The ribosomal protein uL22 from Mycoplasmataceae poses a problem of mixed chemistry. The site in question combines a nonpolar patch on its helices with many lysines and arginines on those helices and the neighbouring loops and strands. A binder has to cover the greasy surface while accommodating the positive charge around it.

The target sequence: MEAKALAKNIRISSQKANLVCELIRYKTVDQAFSILDTSNKKAASLLKKVLNAAVANATENHGMLNEDLVIIKAVANEGPTIKRYRPRAKGRVDQKLKRTSHLEIVLSDDFNKKEKKITKKSKEITNGTKS

The starting design, a 94-residue minibinder: SQPPYYTREEFISRMRDLRRLAKRELRRSGNDDEELRRFIRFITRVLYIFENGDDDDDDDDDDDDEDLLQIFLHALRPNIKEYLKKKKKKKKHQ

Predicted structure:
């Protein structure tokens, strides 16, 4: 089963967000939070919020176990750029560009289980299927 | 004990050292260590972003850089982090 969260218009550039996405991709949720908890500043907080939303969706809406959750997708796509004006000396107005990102996190509760099951029980690819 | 204080320039310098060490270790492995190759590509992207700045002209960019610094220091492979400690220790005792 998979559970996801998408956050739009996060005030972080997609380049910087993708660096963190690469660090947490294919990590367990516990590992990813350990990485993100090293900072409580803006970028870490925003990414933790999205990860928390994905975990809440997994546990509350899909009944997944937190300990089984692995990040199978983490990507930041470029969102709209917010244009703002700042007054500068001599009556100039500088245009400020505030980059945004759309962060998507997808969790799976059987990524590691499938790898182990596939090794031992490759014949039961969808063994949890009901009648 | 107090954690090391890193300026942006010190962070860039440490990342350059890490990349150099990883490239040397990759050559010692016969260029057959995909994890090291992936790590080198990642550090190269980090250096590009930090050296050039992501010019949003936003006061929040300094906070983003601090976040990334803390995250990367934590996420570095322990053995590569240990190589950095060994290198500093050797230079200190020379």
């Amino acid at each position: 089963m998979e559970a996801k969260a998408l956050a739009k218009n996060i005030r972080i550039s997609s380049q910087k967000a993708n660096l963190v996405c690469e660090l947490i991709r294919y990590k367990t949720v516990d590992q990813a939070f350990s990485i993100l908890d090293t900072s409580n500043k803006k970028a870490a907080s925003l990414l933790k919020k999205v990860l928390n939303a994905a975990v809440a969706n997994a546990t509350e809406n899909h009944g997944m176990l937190n300990e089984d959750l692995v990040i199978i997708k983490a990507v930041a796509n470029e969102g709209p750029t917010i244009k703002r004006y700042r007054p500068r000396a001599k009556g100039r107005v500088d245009q400020k560009l505030k980059r945004t990102s759309h962060l998507e996190i997808v969790l799976s509760d059987d990524f590691n289980k499938k790898e182990k099951k596939i090794t031992k029980k490759s014949k039961e690819i969808t063994n949890g299927t009901k009648s | 004990s107090q954690p090391p204080y890193y300026t942006r320039e010190e962070f860039i310098s440490r990342m350059r050292d890490l990349r150099r060490l990883a490239k040397r270790e990759l050559r010692r492995s016969g260029n057959d260590d995909e994890e090291l190759r992936r790590f080198i590509r990642f550090i190269t992207r980090v250096l590009y972003i930090f050296e050039n700045g992501d010019d949003d002209d936003d006061d929040d960019d300094d906070d983003d850089d601090e976040d990334l610094l803390q995250i990367f220091l934590h996420a570095l492979r322990p053995n590569i982090k240990e190589y950095l400690k060994k290198k500093k220790k050797k230079k200190k005792h020379q």

The binder meets the target through its second and third helices and the aspartate-rich loop between them. Nothing here has been tested at the bench: the structures and all effects on binding are computed predictions. Each design is made from, and compared with, the best so far, called the incumbent, and edits always refer to the binder.

## Positions 65 and 68

What happens with Asp65Met/Leu68Lys? The pair is predicted to be harmful, and the starting design remains the incumbent. Both original residues, on helix 3, engage target Lys16: Asp65 through a salt bridge and Leu68 by lying against its side chain. The variant cannot be placed reliably on the target. Removing a negative charge and adding a positive one beside a lysine is a plausible cause.

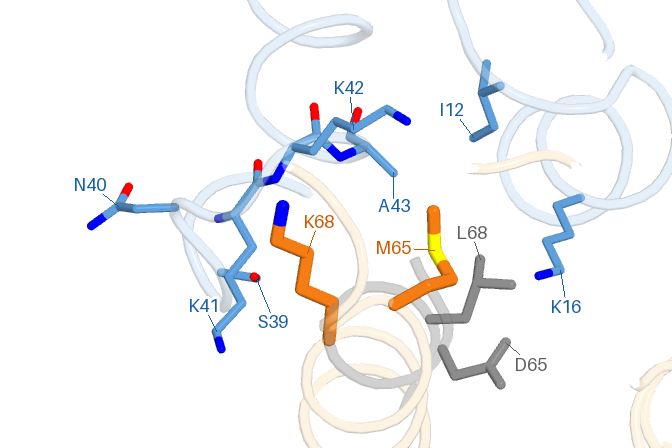
Leu68Lys and Asp65Met overlaid on the earlier pose near target Lys16 and Ala43, with old side chains in gray, new ones in orange and target residues in blue. In every panel, a dashed line is a polar contact in that particular model; the text goes by what most predictions agree on, which may be fewer bonds.

## Positions 38 and 53

How does Arg38Phe/Gly53Asp fare? It is expected to enhance affinity and becomes the incumbent. Position 38, on helix 2, makes no consistent target contact before or after. In the loop, Gly53 has none either, but Asp53 forms a salt bridge with target Lys16, while neighbouring Asp54 and Asp55 now reach target Arg99. Both edits make the binder more negative, which may suit this basic surface, though their contributions cannot be separated.

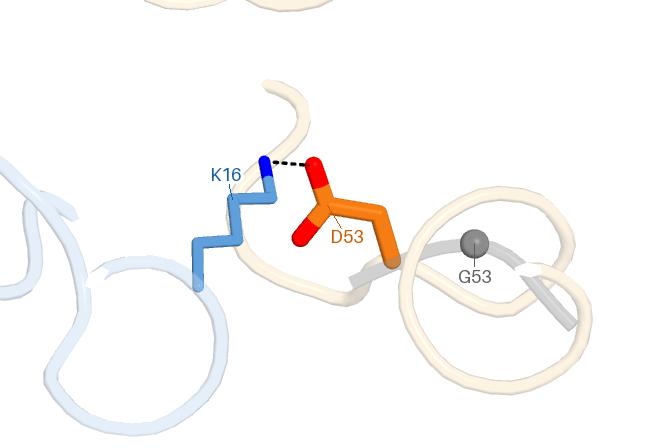
Gly53Asp beside target Lys16.

## Positions 45 and 50

Does helix 2 accept Arg45Met/Phe50Tyr? These edits are predicted to be very harmful and are dropped. In the incumbent, Arg45 pairs with target Glu22, an acidic spot on a largely basic site, and Phe50 rests against target Lys16. Methionine cannot form that salt bridge, and tyrosine adds a hydroxyl that needs a partner. With no dependable bound structure for the variant, either could be responsible.

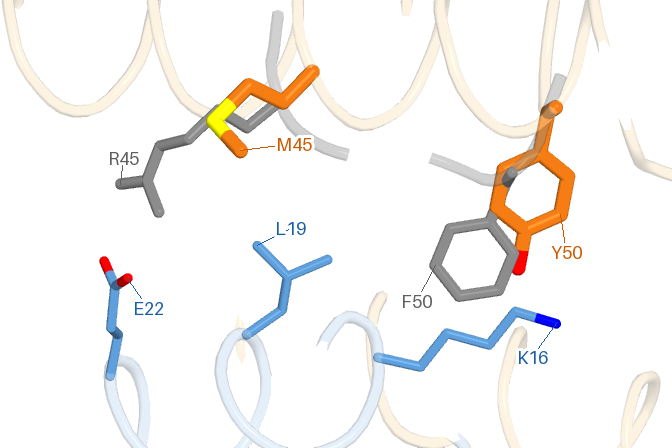
Arg45Met and Phe50Tyr overlaid on the earlier pose, with target Lys16, Leu19 and Glu22.

## Positions 45 and 57

What about Arg45Trp/Asp57Pro? A large reduction in affinity is expected, so the incumbent stays. Tryptophan gives up the charge that pairs with target Glu22. Proline replaces a loop aspartate that forms a salt bridge with target Arg11 and touches target Lys98, and it also restricts the backbone. The variant's position is uncertain, but losing charge pairs in both the helix and the loop could explain the result.

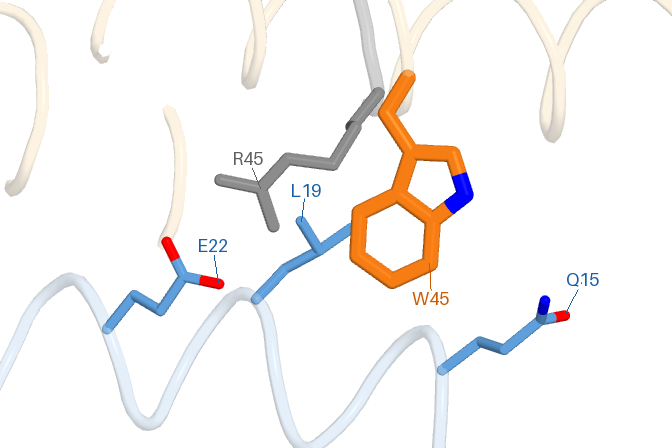
Arg45Trp overlaid on the earlier pose, with target Gln15, Leu19 and Glu22.

## Positions 74 and 76

What does His74Gln/Leu76Ile do on helix 3? It is predicted to be helpful, and both edits are carried forward. Gln74 sits against target Thr38 as the histidine did, while Ile76 loses the leucine's faint contact with target Leu23. Elsewhere, binder Phe50 picks up target Leu19, and binder Ile71 trades target Leu36 for Ala44. These small rearrangements do not clearly explain the gain.

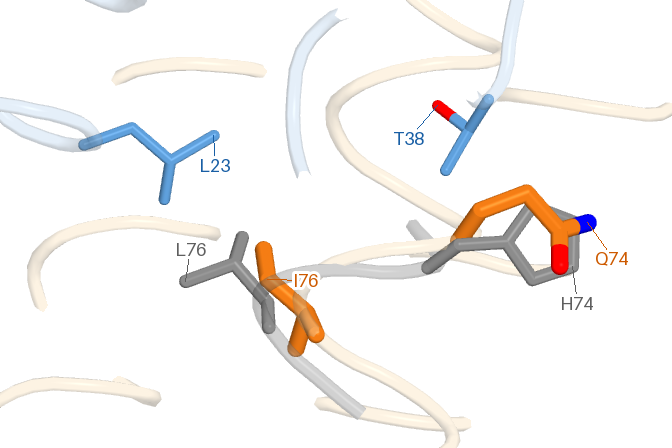
His74Gln and Leu76Ile with target Leu23 and Thr38.

## Positions 45 and 71

Where does Arg45Ala/Ile71Met lead? Predicted affinity falls, and the design is set aside. Ala45 only grazes target Leu19 and offers nothing to target Glu22. On helix 3, Ile71 touches target Ser39 and Ala44, whereas Met71 reaches Val20, Ile35, Leu36 and Ala44. Despite that wider reach, binder Asp67 loses hydrogen bonds to the backbone of target Lys42 and Ala43, and binder Asp54 loses target Arg99. The added nonpolar contact apparently does not cover the polar losses.

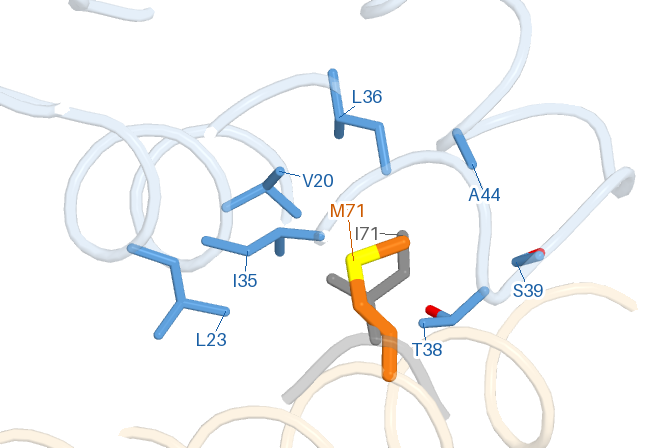
Ile71Met among target Val20, Ile35, Leu36, Ser39 and Ala44.

## Positions 61 and 72

How do the glutamates of Asp61Glu/Phe72Glu behave? Together they are predicted to be severely harmful, and neither is kept. Loop residue Asp61 pairs with target Arg11, which a glutamate could in principle also do. Phe72, on helix 3, covers target Leu19, Val20 and Leu23. No credible bound arrangement emerges, and a charge on this nonpolar patch is the likelier culprit, since burying a carboxylate without a partner is costly.

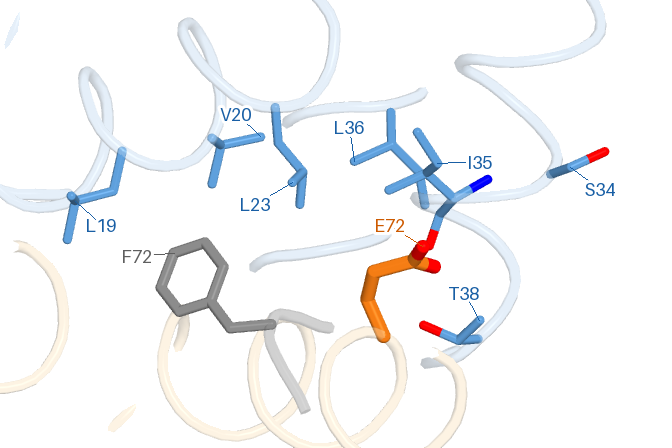
Phe72Glu overlaid on the earlier pose, facing target Leu19, Val20 and Leu23.

## Positions 68 and 72

What is the effect of Leu68Asp/Phe72Met? It is expected to reduce affinity sharply and is discarded. Leu68 lies against target Lys16 and Ala43, and Phe72 against the nonpolar patch; where their replacements sit cannot be determined with confidence. Aspartate might seem a natural neighbour for lysine, but this position may need to cover the lysine's hydrocarbon stem. The more flexible Met72 could also contribute.

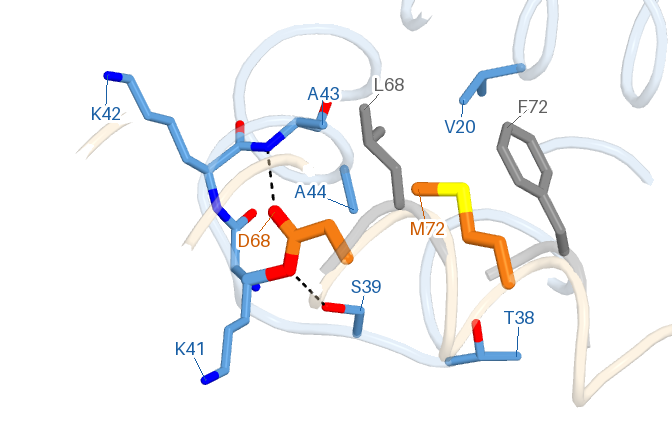
Phe72Met and Leu68Asp with target Val20, Ser39, Lys42 and Ala43.

## Positions 53 and 65

What follows from Asp53Asn/Asp65Phe? The change is predicted to be highly harmful, leaving the incumbent in place. Both aspartates form salt bridges with target Lys16, one from the loop and one from helix 3. Asparagine keeps the shape without the charge, and phenylalanine keeps neither. The variant has no well-defined binding mode, which suggests that this lysine needs acidic partners.

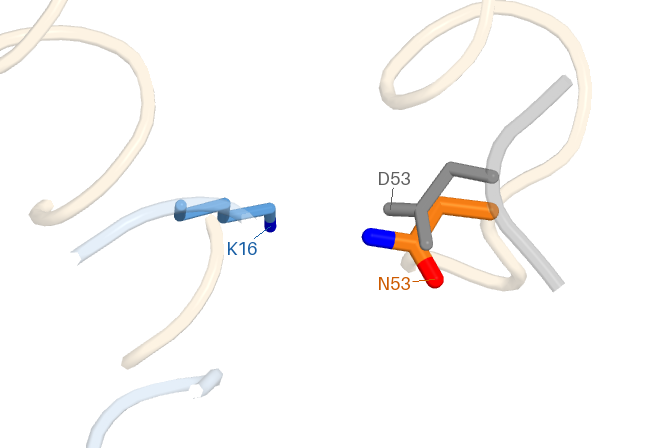
Asp53Asn beside target Lys16.

## Positions 64 and 72

How does Asp64Gln/Phe72Leu compare? This pair is expected to enhance affinity and takes over as the incumbent. Asp64, early in helix 3, touches target Ala43; Gln64 instead hydrogen-bonds to the backbone of target Arg11 and rests on Ile12. Leu72 covers the same target Leu19, Val20 and Leu23 as the phenylalanine, so an aromatic ring appears unnecessary. Binder Asp56 also gains a salt bridge with target Lys96. The benefit cannot be assigned to either edit alone.

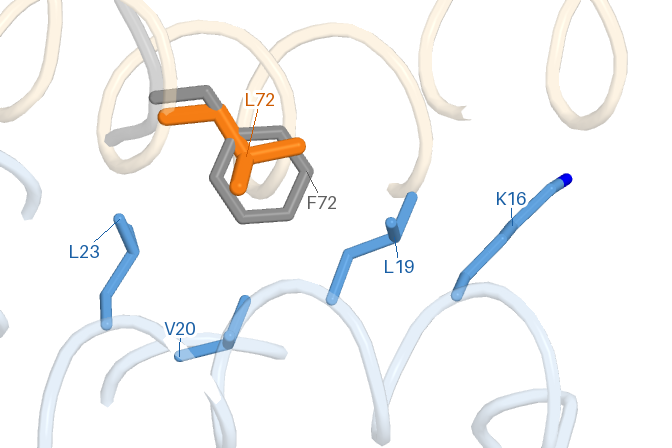
Phe72Leu with target Lys16, Leu19, Val20 and Leu23.

## Positions 42 and 54

What comes of Phe42Ile/Asp54Tyr? It is predicted to be harmful and is not retained. Phe42, on helix 2, spans target Leu19, Glu22 and Leu23, while the shorter isoleucine makes no lasting contact. Tyr54 exchanges a salt bridge with target Arg99 for a glancing touch on Lys16. Binder Asp55 and Asp56 also lose hydrogen bonds to the backbone of the target strand, so helix and loop both seem to loosen.

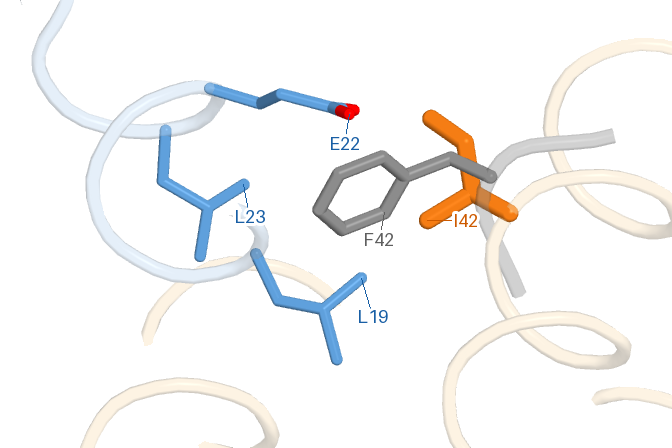
Phe42Ile with target Leu19, Glu22 and Leu23.

## Positions 56 and 68

How do the larger side chains of Asp56Glu/Leu68Trp fare? They are expected to reduce affinity, and the incumbent holds. Trp68 keeps the leucine's contacts and extends to target Ile12, Ala17, Val20 and Leu47. But Asp56 pairs with target Lys96 and uses its backbone to hydrogen-bond with target Arg11 and Leu97, whereas Glu56 merely brushes Leu97. The loop's loss may outweigh the helix's gain, or the tryptophan may itself be disruptive.

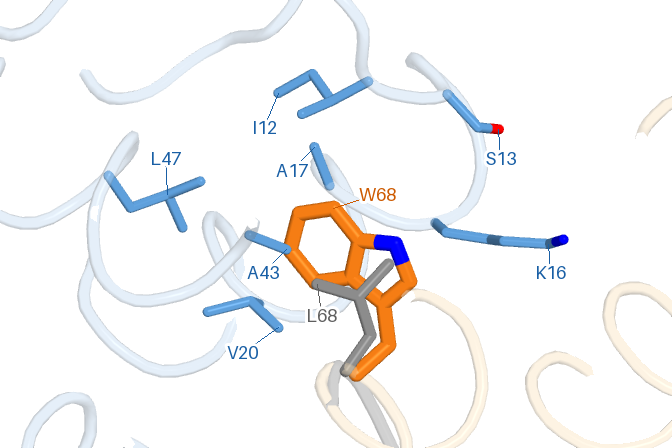
Leu68Trp among target Ile12, Lys16, Ala17, Val20, Ala43 and Leu47.

## Positions 49 and 75

What does Ile49Leu/Ala75Phe bring? The combination is predicted to be harmful and goes no further. Leu49, on helix 2, meets target Gln15, Lys16 and Leu19 just as isoleucine does. Phe75, on helix 3, adds target Ile35 to the alanine's contact with Leu23. Meanwhile binder Val46 and Phe50 come off target Leu19, and Asp54 loses target Arg99. The altered shapes may unsettle how helix 2 sits.

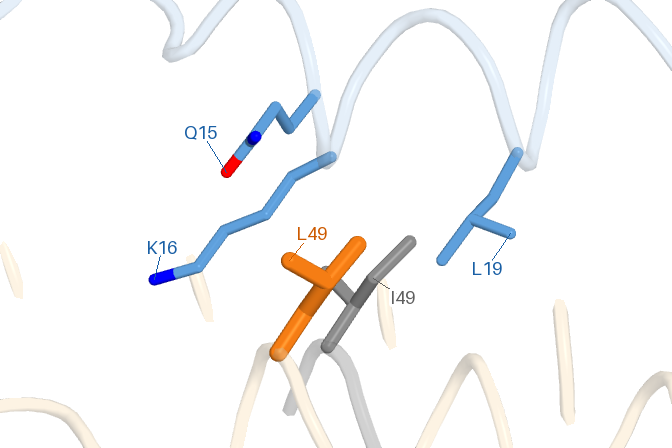
Ile49Leu with target Gln15, Lys16 and Leu19.

## Positions 54 and 71

What happens with Asp54Leu/Ile71Trp? Affinity is expected to drop steeply, so neither edit survives. Leu54 loses the salt bridge with target Arg99 and only skims Gln15. Ile71 now nestles among target Val20, Ile35, Leu36, Ser39 and Ala44; tryptophan leaves Ala44, reaches Leu23 and hydrogen-bonds to Thr38. The whole binder shifts, and its Asp53 parts from target Lys16. The bulky ring may be too much for this pocket.

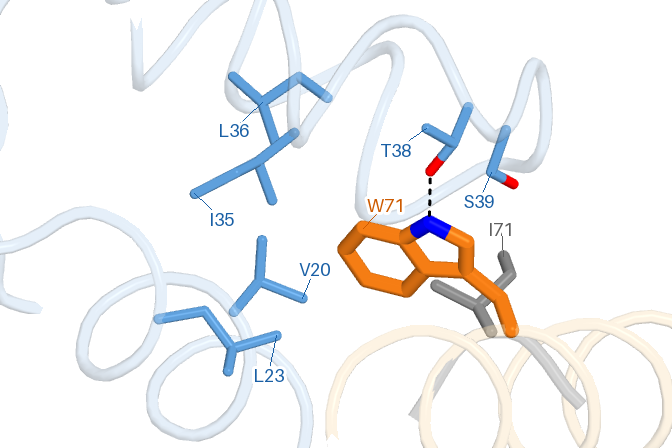
Ile71Trp with the old binder overlaid on the new pose, near target Val20, Leu23, Ile35 and Thr38.

## Positions 45 and 67

How does the site respond to Arg45Ile/Asp67Arg? The pair is predicted to be very harmful and is rejected, with no trustworthy placement on the target. Isoleucine again removes the partner of target Glu22. Asp67, on helix 3, hydrogen-bonds to target Ser39 and the backbone of Lys42, Ala43 and Ala44. A carboxylate is well suited to such a run of backbone NH groups, while arginine, a donor itself, would bring positive charge next to target lysines.

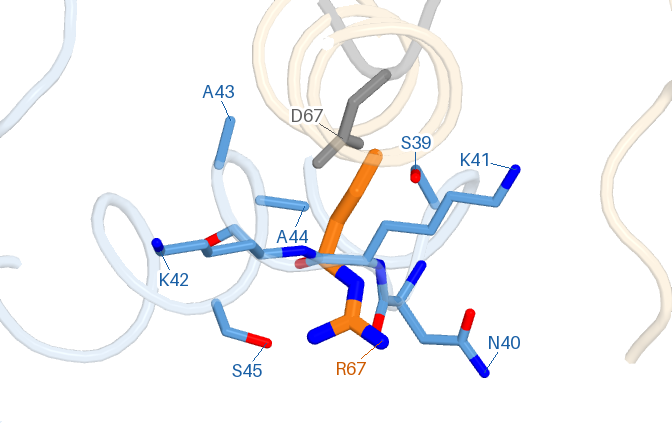
Asp67Arg overlaid on the earlier pose, beside target Ser39, Lys41, Lys42, Ala43 and Ala44.

## Positions 49 and 71

What about the conservative pair Ile49Leu/Ile71Val? It is expected to reduce affinity, and the incumbent is unchanged. Leu49 again preserves its contacts, although binder Phe50 once more leaves target Leu19. Val71 keeps target Val20 and Ile35 but no longer reaches Leu36, Ser39 or Ala44. An underfilled pocket is a reasonable explanation, though the leucine may share the blame.

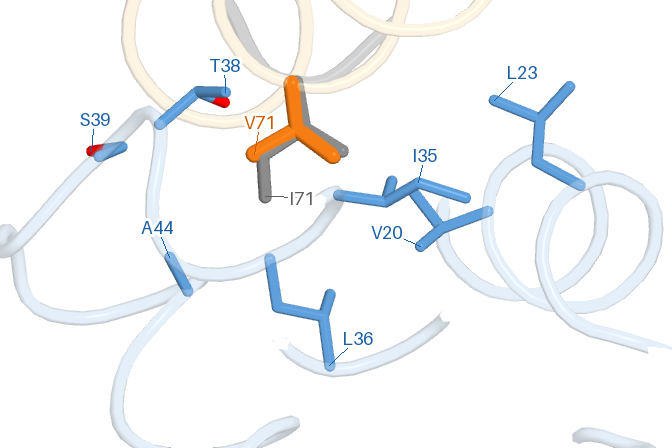
Ile71Val among target Val20, Ile35, Leu36, Ser39 and Ala44.

## Positions 2 and 46

What is the result of Gln2Phe/Val46Ile? It is predicted to be harmless but brings no clear gain, so the incumbent stays. Near the binder's N terminus, Gln2 grazes target Thr38, while Phe2 rests on target Asn40. On helix 2, Ile46 touches target Leu19 as valine does. Both positions seem to have some room for variation.

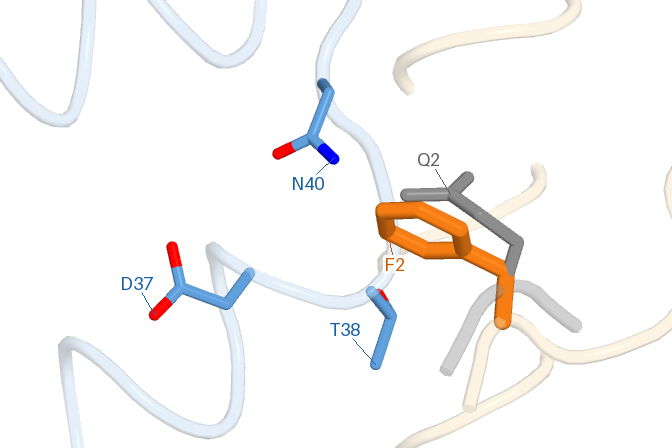
Gln2Phe with target Asp37, Thr38 and Asn40.

## Positions 2 and 71

How does Gln2Thr/Ile71His turn out? A major loss of affinity is expected, and the edits are dropped. The variant's bound structure is too uncertain to read. Since Gln2 hardly meets the target, suspicion falls on His71, which would put a polar ring where isoleucine fits among target Val20, Ile35 and Leu36.

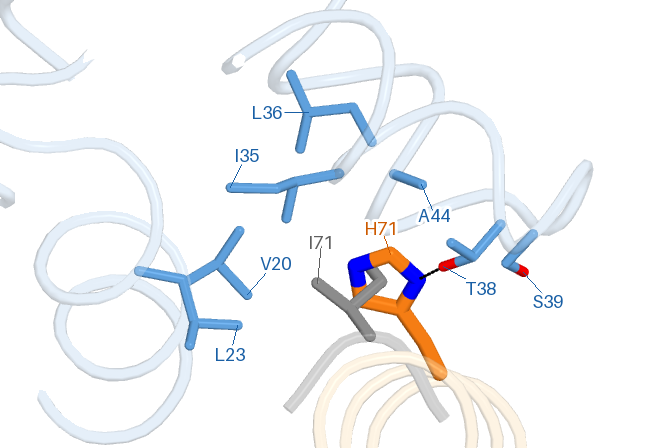
Ile71His overlaid on the earlier pose, among target Val20, Ile35, Leu36 and Ala44.

## What the target asks of a binder

The best design carries Arg38Phe/Gly53Asp/Asp64Gln/Phe72Leu/His74Gln/Leu76Ile. It is predicted to bind far better than the start, with a confidently modelled interface.

Its sequence: SQPPYYTREEFISRMRDLRRLAKRELRRSGNDDEELRFFIRFITRVLYIFENDDDDDDDDDDDQDEDLLQILLQAIRPNIKEYLKKKKKKKKHQ

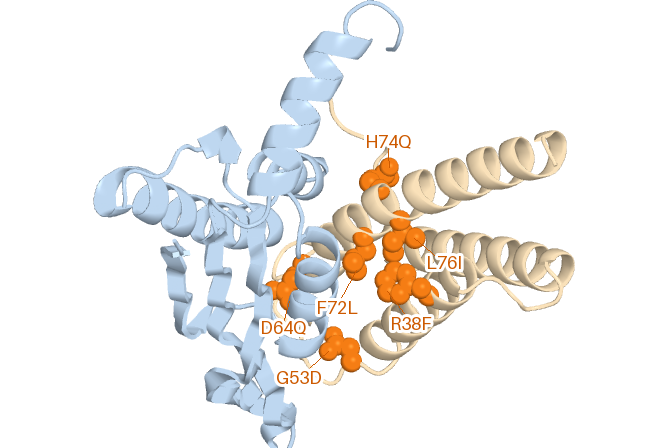
The final complex, with the target in pale blue, the binder in pale orange and side chains that differ from the start as orange spheres.

Because edits come in pairs, lessons about single positions are inferences. The predictions favor well-fitted nonpolar side chains over target Leu19, Val20, Leu23 and Ile35, supplied by binder Phe42, Ile49, Phe50, Ile71 and Leu72, with Leu68 alongside target Lys16. Isoleucine is preferred at 71, where smaller, longer, bulkier and more polar replacements all appear in poorer designs.

Around this core, they favor matched polar groups: binder Arg45 for target Glu22, Asp53 and Asp65 for target Lys16, and Asp67 for the target backbone from Lys42 to Ala44. The acidic loop, including Asp54 and Asp56, serves target Arg11, Arg84, Lys96, Lys98 and Arg99, while binder Gln64 bonds to the backbone of target Arg11.

The changes to avoid, on these predictions, are placing charge at binder positions 68 or 72, stripping away those salt bridges, and adding bulk at the expense of existing contacts. A side chain that touches more of this target does not necessarily make a better design.